# Side-chain replacements in a nanobody against an ASCH domain-containing protein

The target is an ASCH domain-containing protein, possibly a single domain of it, and the binder is a nanobody. All structures and binding effects described here are computed, and none is measured in a laboratory.

Target sequence: MADLHLALKGEYFDAIKAGTKTEEYRLCTPYWMKRLASPFGLYDRIVLTRGYPHHDDADRRLVLPWQGYTIKQITHPHFGPDPVTVYAIGVRIDDMGHR

Starting nanobody: QVQLQESGGGLVQPGSSLRLSCAASGFTFSNDFMHWVRQAPGKGPEWVSIINNDGGLKNYATSVKGRFSISRDNPSKTLYLQMNSLRPEDSAVYYCARLVFGKPQRSFGDLNKDYRGQGTQVTVSS

Backbone model:
């Protein structure tokens, strides 16, 4: 069983846990191309944390099934005025029964 | 109509080189990331390499890194895989495939004929 681990800022983690944020973005960099390079069978689950909690802090962890990713071009103030290409990783909590 | 056609496979001896080509039509080739996937008999699909839409970023599976080189020529709508120092374990059907903007992809089964070619056979045998 292979897990992708992502540590998130609290506001993004809380939005995912509440179901209001359904995608997590990462820039298409050499690092992320290596970690997400294969859309096929690489991961079974995605493990999200609110920062870097102790491993026994279940309130600050979400374990979701792997939901794949897509590639998007977005403009976001965090990345400056120019469009950037991102991996958009699925993080829907209501997709647990999806096969 | 979307088409991807792989070519350049063959039967070769270990240590040989082959260059695979993938001719694309029916879509805006330069918008898509492209990747190579291979499947050996009795095994699941294995990702080989990925290239972004302008060719500026590339990556490879550990099993082929240093031996294989992915490239693309957007004006001619062609994707390439240069395979050097071929080994028997590289024997497989090789597919070129699209990673389409806005379409989630979780498995090889999410690809259909609009997103991958029919494949080209590479056999490395003494």
């Amino acid at each position: 069983m292979a897990d992708l681990h992502l540590a998130l800022k609290g506001e993004y983690f809380d939005a995912i846990k509440a179901g209001t944020k359904t995608e997590e973005y990462r820039l298409c960099t050499p690092y992320w191309m290596k970690r997400l390079a294969s859309p096929f069978g690489l991961y079974d689950r995605i493990v999200l944390t609110r920062g870097y909690p102790h491993h026994d802090d279940a309130d600050r962890r979400l374990v979701l099934p792997w939901q794949g990713y897509t590639i998007k071009q977005i403009t976001h103030p965090h990345f400056g005025p120019d469009p950037v290409t991102v991996y958009a990783i699925g993080v829907r909590i209501d997709d647990m029964g999806h096969r | 109509q979307v088409q991807l056609q792989e070519s350049g496979g063959g039967l070769v001896q270990p240590g040989s080189s082959l260059r695979l080509s993938c001719a694309a039509s029916g879509f805006t080739f330069s918008n898509d990331f492209m990747h190579w996937v291979r499947q050996a008999p009795g095994k699941g699909p294995e990702w080989v390499s990925i290239i972004n839409n302008d060719g500026g970023l590339k990556n490879y599976a550990t099993s082929v890194k240093g031996r294989f080189s992915i490239s693309r020529d957007n004006p001619s709508k062609t994707l390439y895989l240069q395979m050097n120092s071929l080994r028997p374990e590289d024997s497989a059907v090789y597919y070129c495939a699209r990673l389409v903007f806005g379409k989630p992809q979780r498995s090889f089964g999410d690809l259909n004929k609009d997103y991958r070619g029919q494949g080209t056979q590479v056999t490395v045998s003494s």

Residues are numbered sequentially along each chain, not by an antibody scheme. In the starting design, the third binding loop, CDR3, lies along target residues Gln67 to Gln73. Binder Gly102 and Gln105 pair backbone to backbone with Ile71 and Tyr69 in a target strand. Phe33 of CDR1 rests on target Cys28 and Ile71, CDR2 meets the target helix around Met33, and framework residues touch target Ala37, Ser38 and Phe40. Each variant is made from the template, meaning the best design so far, and every replacement is in the binder.

1. Arg106Leu changes a CDR3 arginine that lies against target loop residues Gln67 and Gly68. The variant is a far better predicted binder and becomes the template. Leucine contacts target Trp66 and Gln67, and its backbone hydrogen-bonds to Trp66. The nanobody shifts, and binder Asn59 moves its hydrogen bond from the backbone of target Met33 to that of Pro30. A compact nonpolar side chain probably suits the tryptophan's surroundings better than a long charged one.

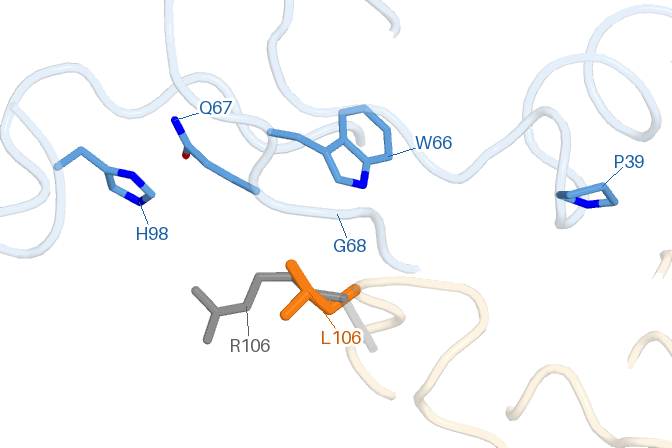
Arg106Leu near target Trp66, Gln67 and Gly68, with the old side chain gray, the new one orange and target residues blue. Throughout, dashed lines are the polar contacts of just the one model drawn; the text counts only contacts that most of the models share.

2. Leu106Asn puts a polar amide in place of the leucine touching target Trp66 and Gln67. This is predicted to weaken binding greatly. Asparagine makes no lasting contact, suggesting that similar size cannot substitute for leucine's nonpolar surface.

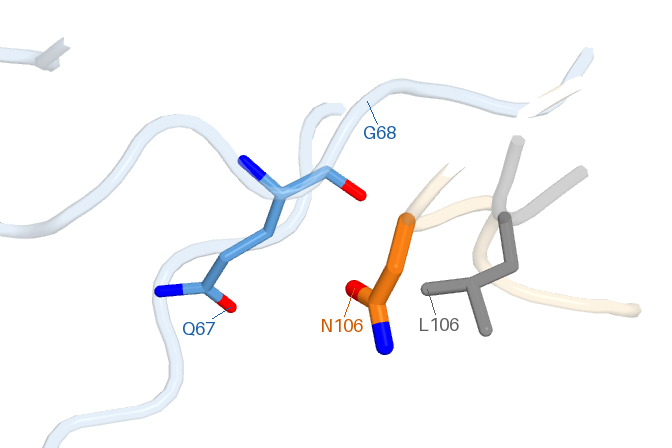
Leu106Asn near target Gln67 and Gly68, with the old binder laid onto the new pose.

3. Phe33Ile removes the CDR1 ring that now sits on target Cys28, Met33 and Ile71. The variant underperforms badly in silico. No reliable bound arrangement emerges; a shorter, branched side chain may be unable to span this patch.

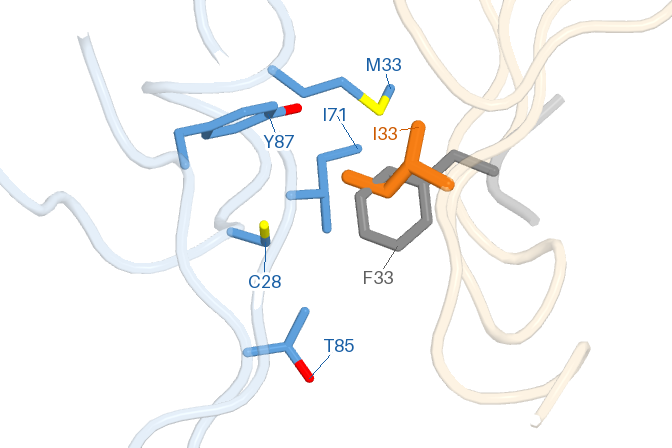
Phe33Ile beside target Cys28, Met33 and Ile71.

4. Phe33Asn and Leu106Met change that same ring and the leucine beside target Trp66. Together they are expected to hurt severely, and the nanobody's placement becomes uncertain. Losing the ring is a plausible cause, given variant 3, but methionine's effect cannot be separated.

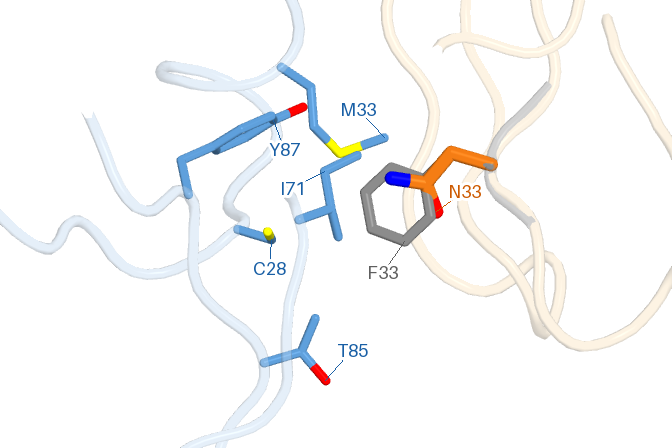
Phe33Asn near target Cys28, Met33 and Ile71, overlaid on the template's pose.

5. Gly102Ser adds a side chain where the binder's backbone pairs with target Ile71. The result is a far poorer predicted binder. Serine hydrogen-bonds instead to the backbones of target Pro39 and Tyr69, and in the shifted pose binder Asn59 loses its hold on the helix. The original pairing may need glycine's small size or flexibility.

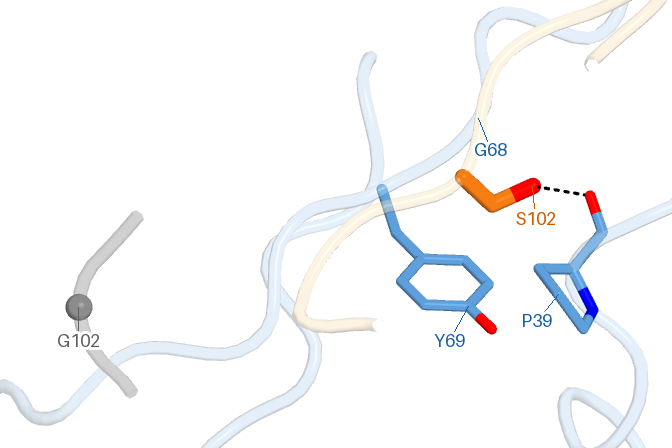
Gly102Ser near target Pro39 and Tyr69, with the old binder laid onto the new pose.

6. Gly102Tyr and Pro104Gly replace that glycine and a proline that only grazes target Tyr69 and Thr70. Predicted binding weakens sharply, with no dependable pose. Tyrosine could crowd the strand while the new glycine loosens CDR3.

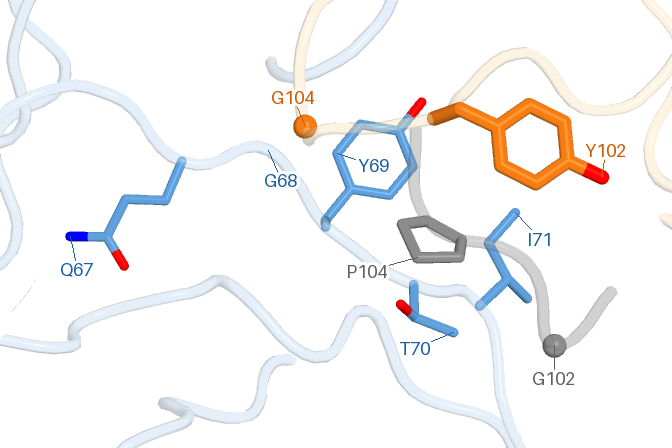
Gly102Tyr and Pro104Gly near target Tyr69, Thr70 and Ile71, overlaid on the template's pose.

7. Lys103Tyr and Leu106Gln alter a lysine that skims target Tyr69 and Thr70 and the leucine against target Trp66. In silico, the pair underperforms by a wide margin. Its contacts are unresolved, though a polar amide at 106 may repeat the problem of variant 2.

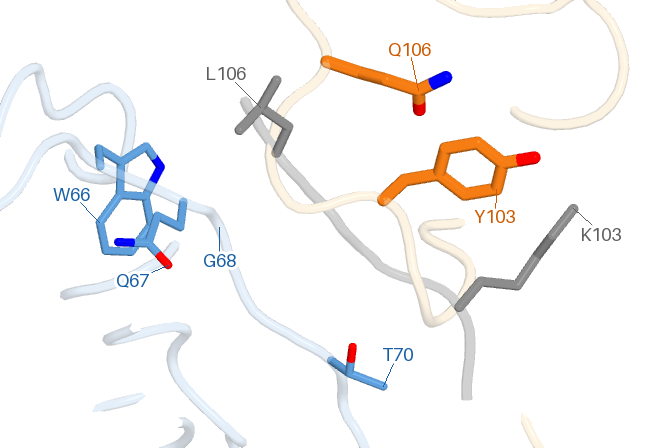
Lys103Tyr and Leu106Gln near target Trp66, Gln67 and Thr70, overlaid on the template's pose.

8. Gln105Ile changes a residue that both rests on target Tyr69 and pairs with its backbone. It is expected to hurt greatly, and the model finds no convincing placement. Branching close to the main chain may disturb the loop shape that allows the pairing.

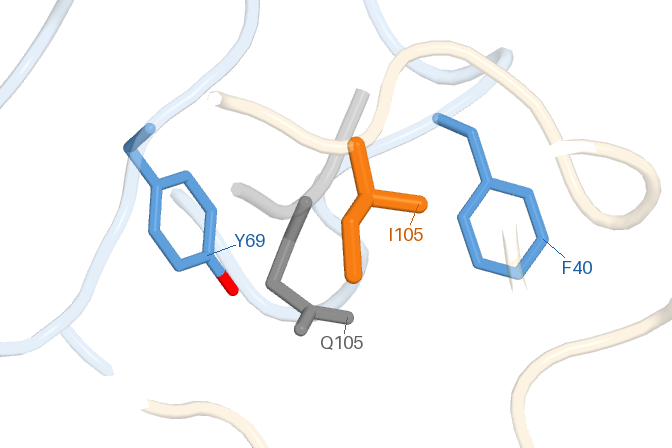
Gln105Ile beside target Phe40 and Tyr69.

9. Pro104Ile replaces the proline in faint contact with target Tyr69 and Thr70. This variant is a much poorer predicted binder, with an uncertain pose. So little contact cannot explain the loss; loop shape or a poor fit for a bulky nonpolar group might.

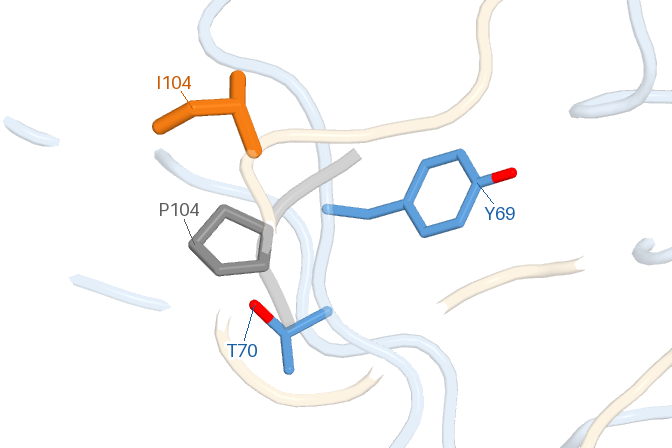
Pro104Ile near target Tyr69 and Thr70, overlaid on the template's pose.

10. Leu57Trp and Leu106Pro change the CDR2 leucine on target Pro30 and Met33 and the CDR3 leucine at target Trp66. They are predicted to weaken binding substantially, and no trustworthy pose results. Either could be responsible: tryptophan may crowd the helix, while proline restricts the backbone and lacks an amide hydrogen to donate.

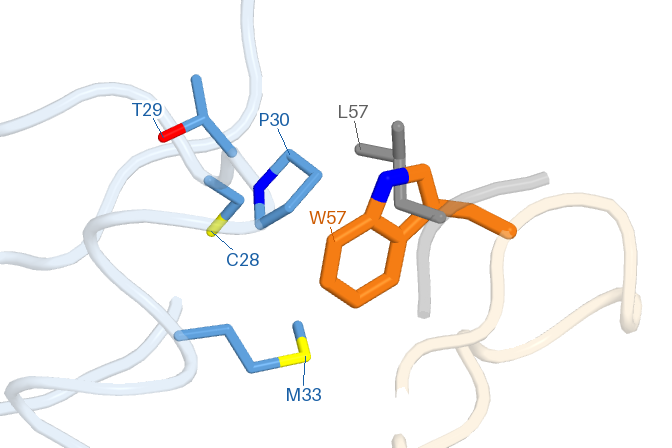
Leu57Trp beside target Pro30 and Met33.

11. Phe101Gln and Leu106Gly remove the ring lying along target Ile71, Lys72 and Gln73 and the side chain against target Trp66 and Gln67. The variant underperforms in silico. Glutamine reaches only Ile71, and glycine keeps just the backbone hydrogen bond to Trp66. Reduced packing at either site is the likely cost.

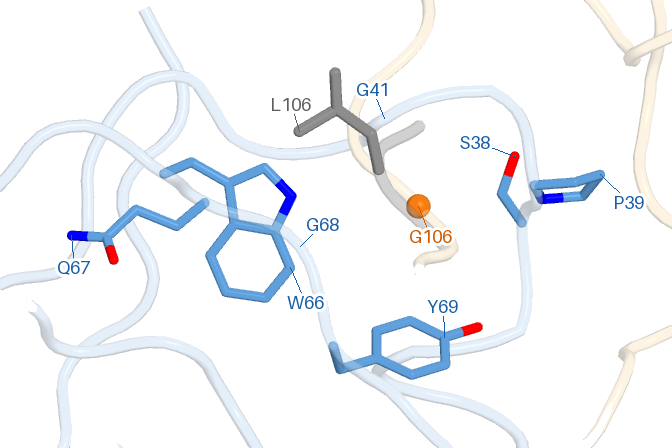
Leu106Gly beside target Trp66, Gln67 and Gly68.

12. Ile50Phe enlarges a CDR2 residue that touches target Met33. The replacement is expected to hurt considerably. The binder cannot be placed reliably, perhaps because the space against the helix is too tight for a ring.

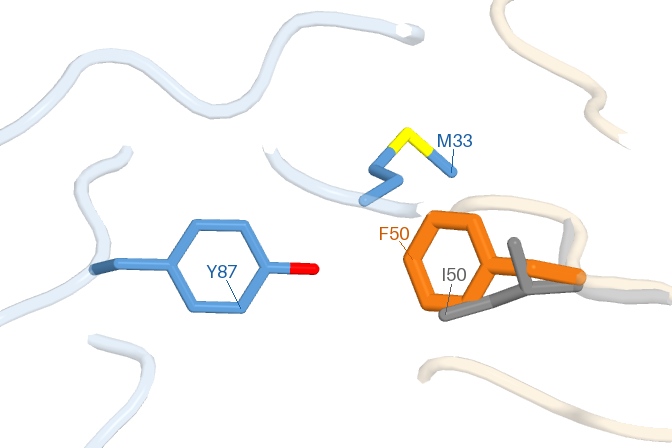
Ile50Phe near target Met33 and Tyr87, overlaid on the template's pose.

13. Asn31Lys and Pro104Arg change a CDR1 residue with no consistent target contact and the proline near target Tyr69 and Thr70. The variant outperforms the template in silico, and both replacements are carried forward. Arginine lies against target Gln67 and hydrogen-bonds to its backbone, while the lysine stays unengaged. This points to arginine's reach and hydrogen-bond donors, although neither replacement is tested alone.

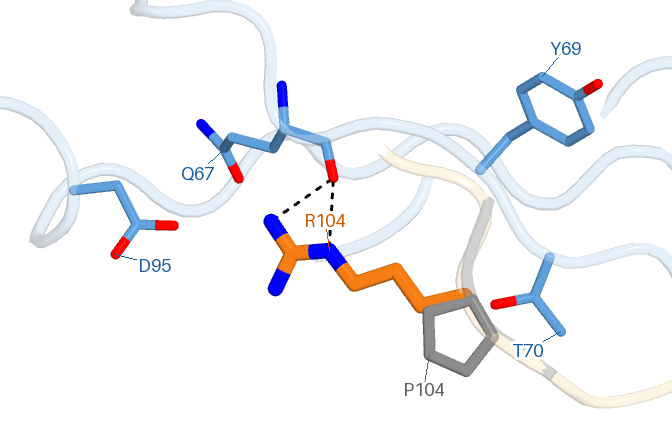
Pro104Arg with target Gln67, Tyr69, Thr70 and Asp95.

14. Arg104Leu exchanges the arginine bonded to target Gln67 for a nonpolar residue. It gives a far poorer predicted binder with no clear pose. Leucine's side chain cannot make that bond and, like isoleucine in variant 9, seems unsuited to this site.

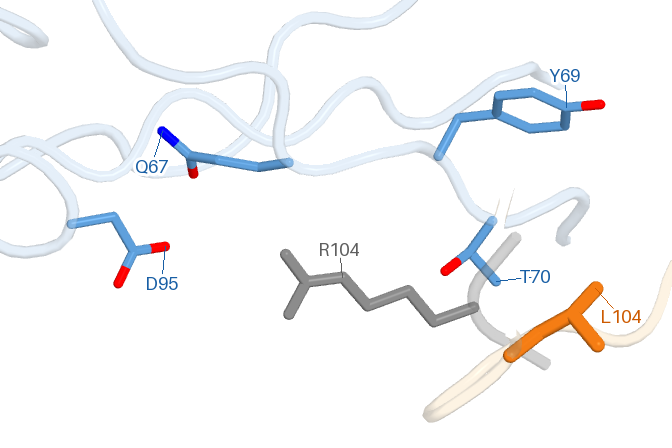
Arg104Leu near target Gln67, Tyr69 and Thr70, overlaid on the template's pose.

15. Asn59Gln lengthens the CDR2 amide that bonds to the backbone of target Pro30 and touches target Lys34. Binding is predicted to weaken markedly. Glutamine keeps both interactions, but neighboring binder Tyr60 loses its backbone hydrogen bond to Lys34. The extra methylene may push this segment away from the helix.

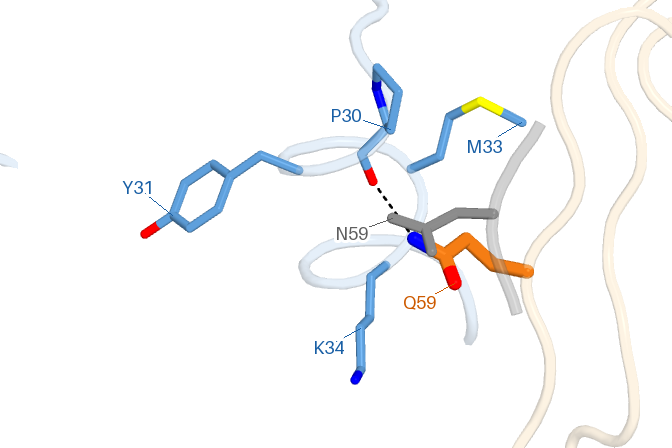
Asn59Gln beside target Pro30 and Lys34.

16. Ser107Gly trims a CDR3 residue that merely brushes target Gly41. Predicted binding is essentially unchanged, and the template keeps serine. Glycine is just as marginal a contact, and although binder Phe108 loses its contact with target Phe40, the serine side chain appears to matter little.

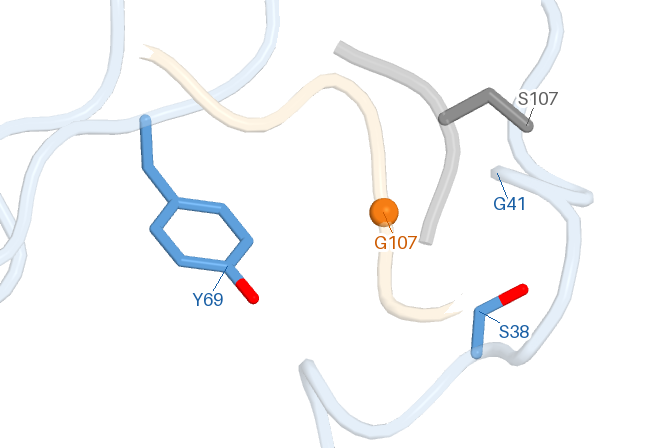
Ser107Gly with target Ser38, Gly41 and Tyr69.

17. Gly102Arg and Arg104Gln replace the glycine paired with target Ile71 and the arginine at target Gln67. The combination underperforms heavily in silico and yields no credible placement. This fits a need for glycine at 102, though shortening residue 104 may contribute.

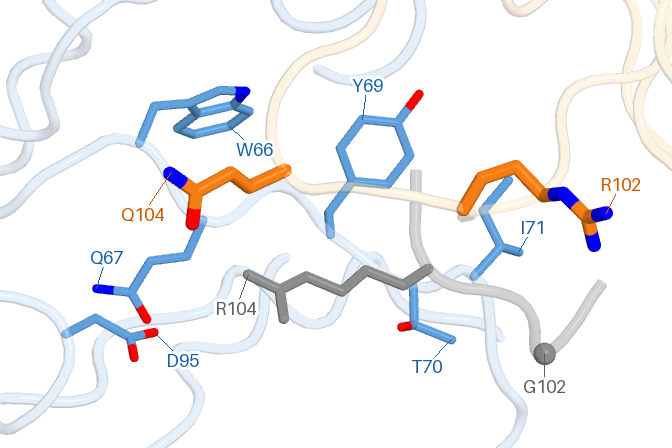
Gly102Arg and Arg104Gln near target Gln67, Tyr69 and Ile71, overlaid on the template's pose.

18. Leu99Val and Phe101Asp change CDR3 residues that both cover target Ile71. The variant is a poorer predicted binder. Both new side chains hardly reach the target, and the pose moves: binder Gly102 bonds to target Trp66 instead of Ile71, and binder Arg104 leaves target Gln67. Nonpolar cover over Ile71 probably helps keep the loop aligned.

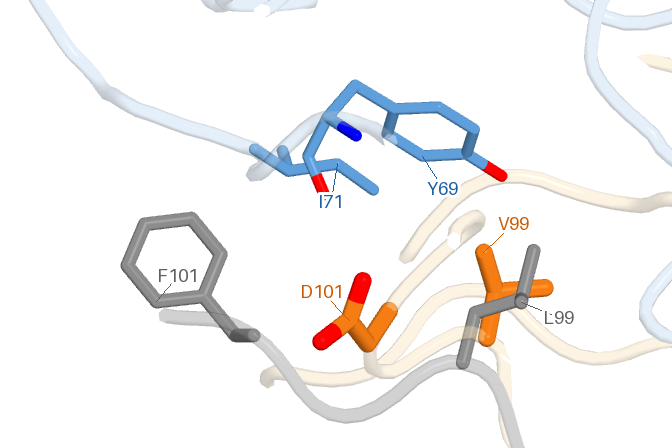
Leu99Val and Phe101Asp near target Tyr69 and Ile71, with the old binder laid onto the new pose.

The best design overall is variant 13, carrying Asn31Lys, Pro104Arg and Arg106Leu. It is a far better predicted binder than the start, and its interface is modelled with moderate confidence.

Final nanobody: QVQLQESGGGLVQPGSSLRLSCAASGFTFSKDFMHWVRQAPGKGPEWVSIINNDGGLKNYATSVKGRFSISRDNPSKTLYLQMNSLRPEDSAVYYCARLVFGKRQLSFGDLNKDYRGQGTQVTVSS

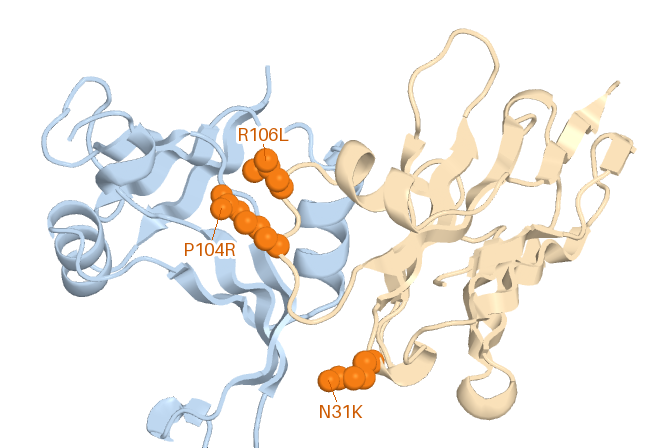
The final complex, with the target pale blue, the binder pale orange and the side chains from Asn31Lys, Pro104Arg and Arg106Leu as orange spheres.

Against this target, the predictions favor a CDR3 whose backbone pairs with the strand at target Tyr69 and Ile71, using glycine at binder position 102 and glutamine rather than isoleucine at 105. Nonpolar side chains surround that pairing: an aromatic ring at binder position 33, leucine at 106 near target Trp66 and Gln67, and probably binder Leu99 and Phe101 over target Ile71. At binder position 104, arginine appears useful because it can reach the backbone of target Gln67.

On the target helix, the predictions favor a close fit from binder Ile50, Asn59 and, less certainly, Leu57. They argue against enlarging these residues, adding a side chain at 102, putting leucine or isoleucine at 104, or placing a polar amide at 106.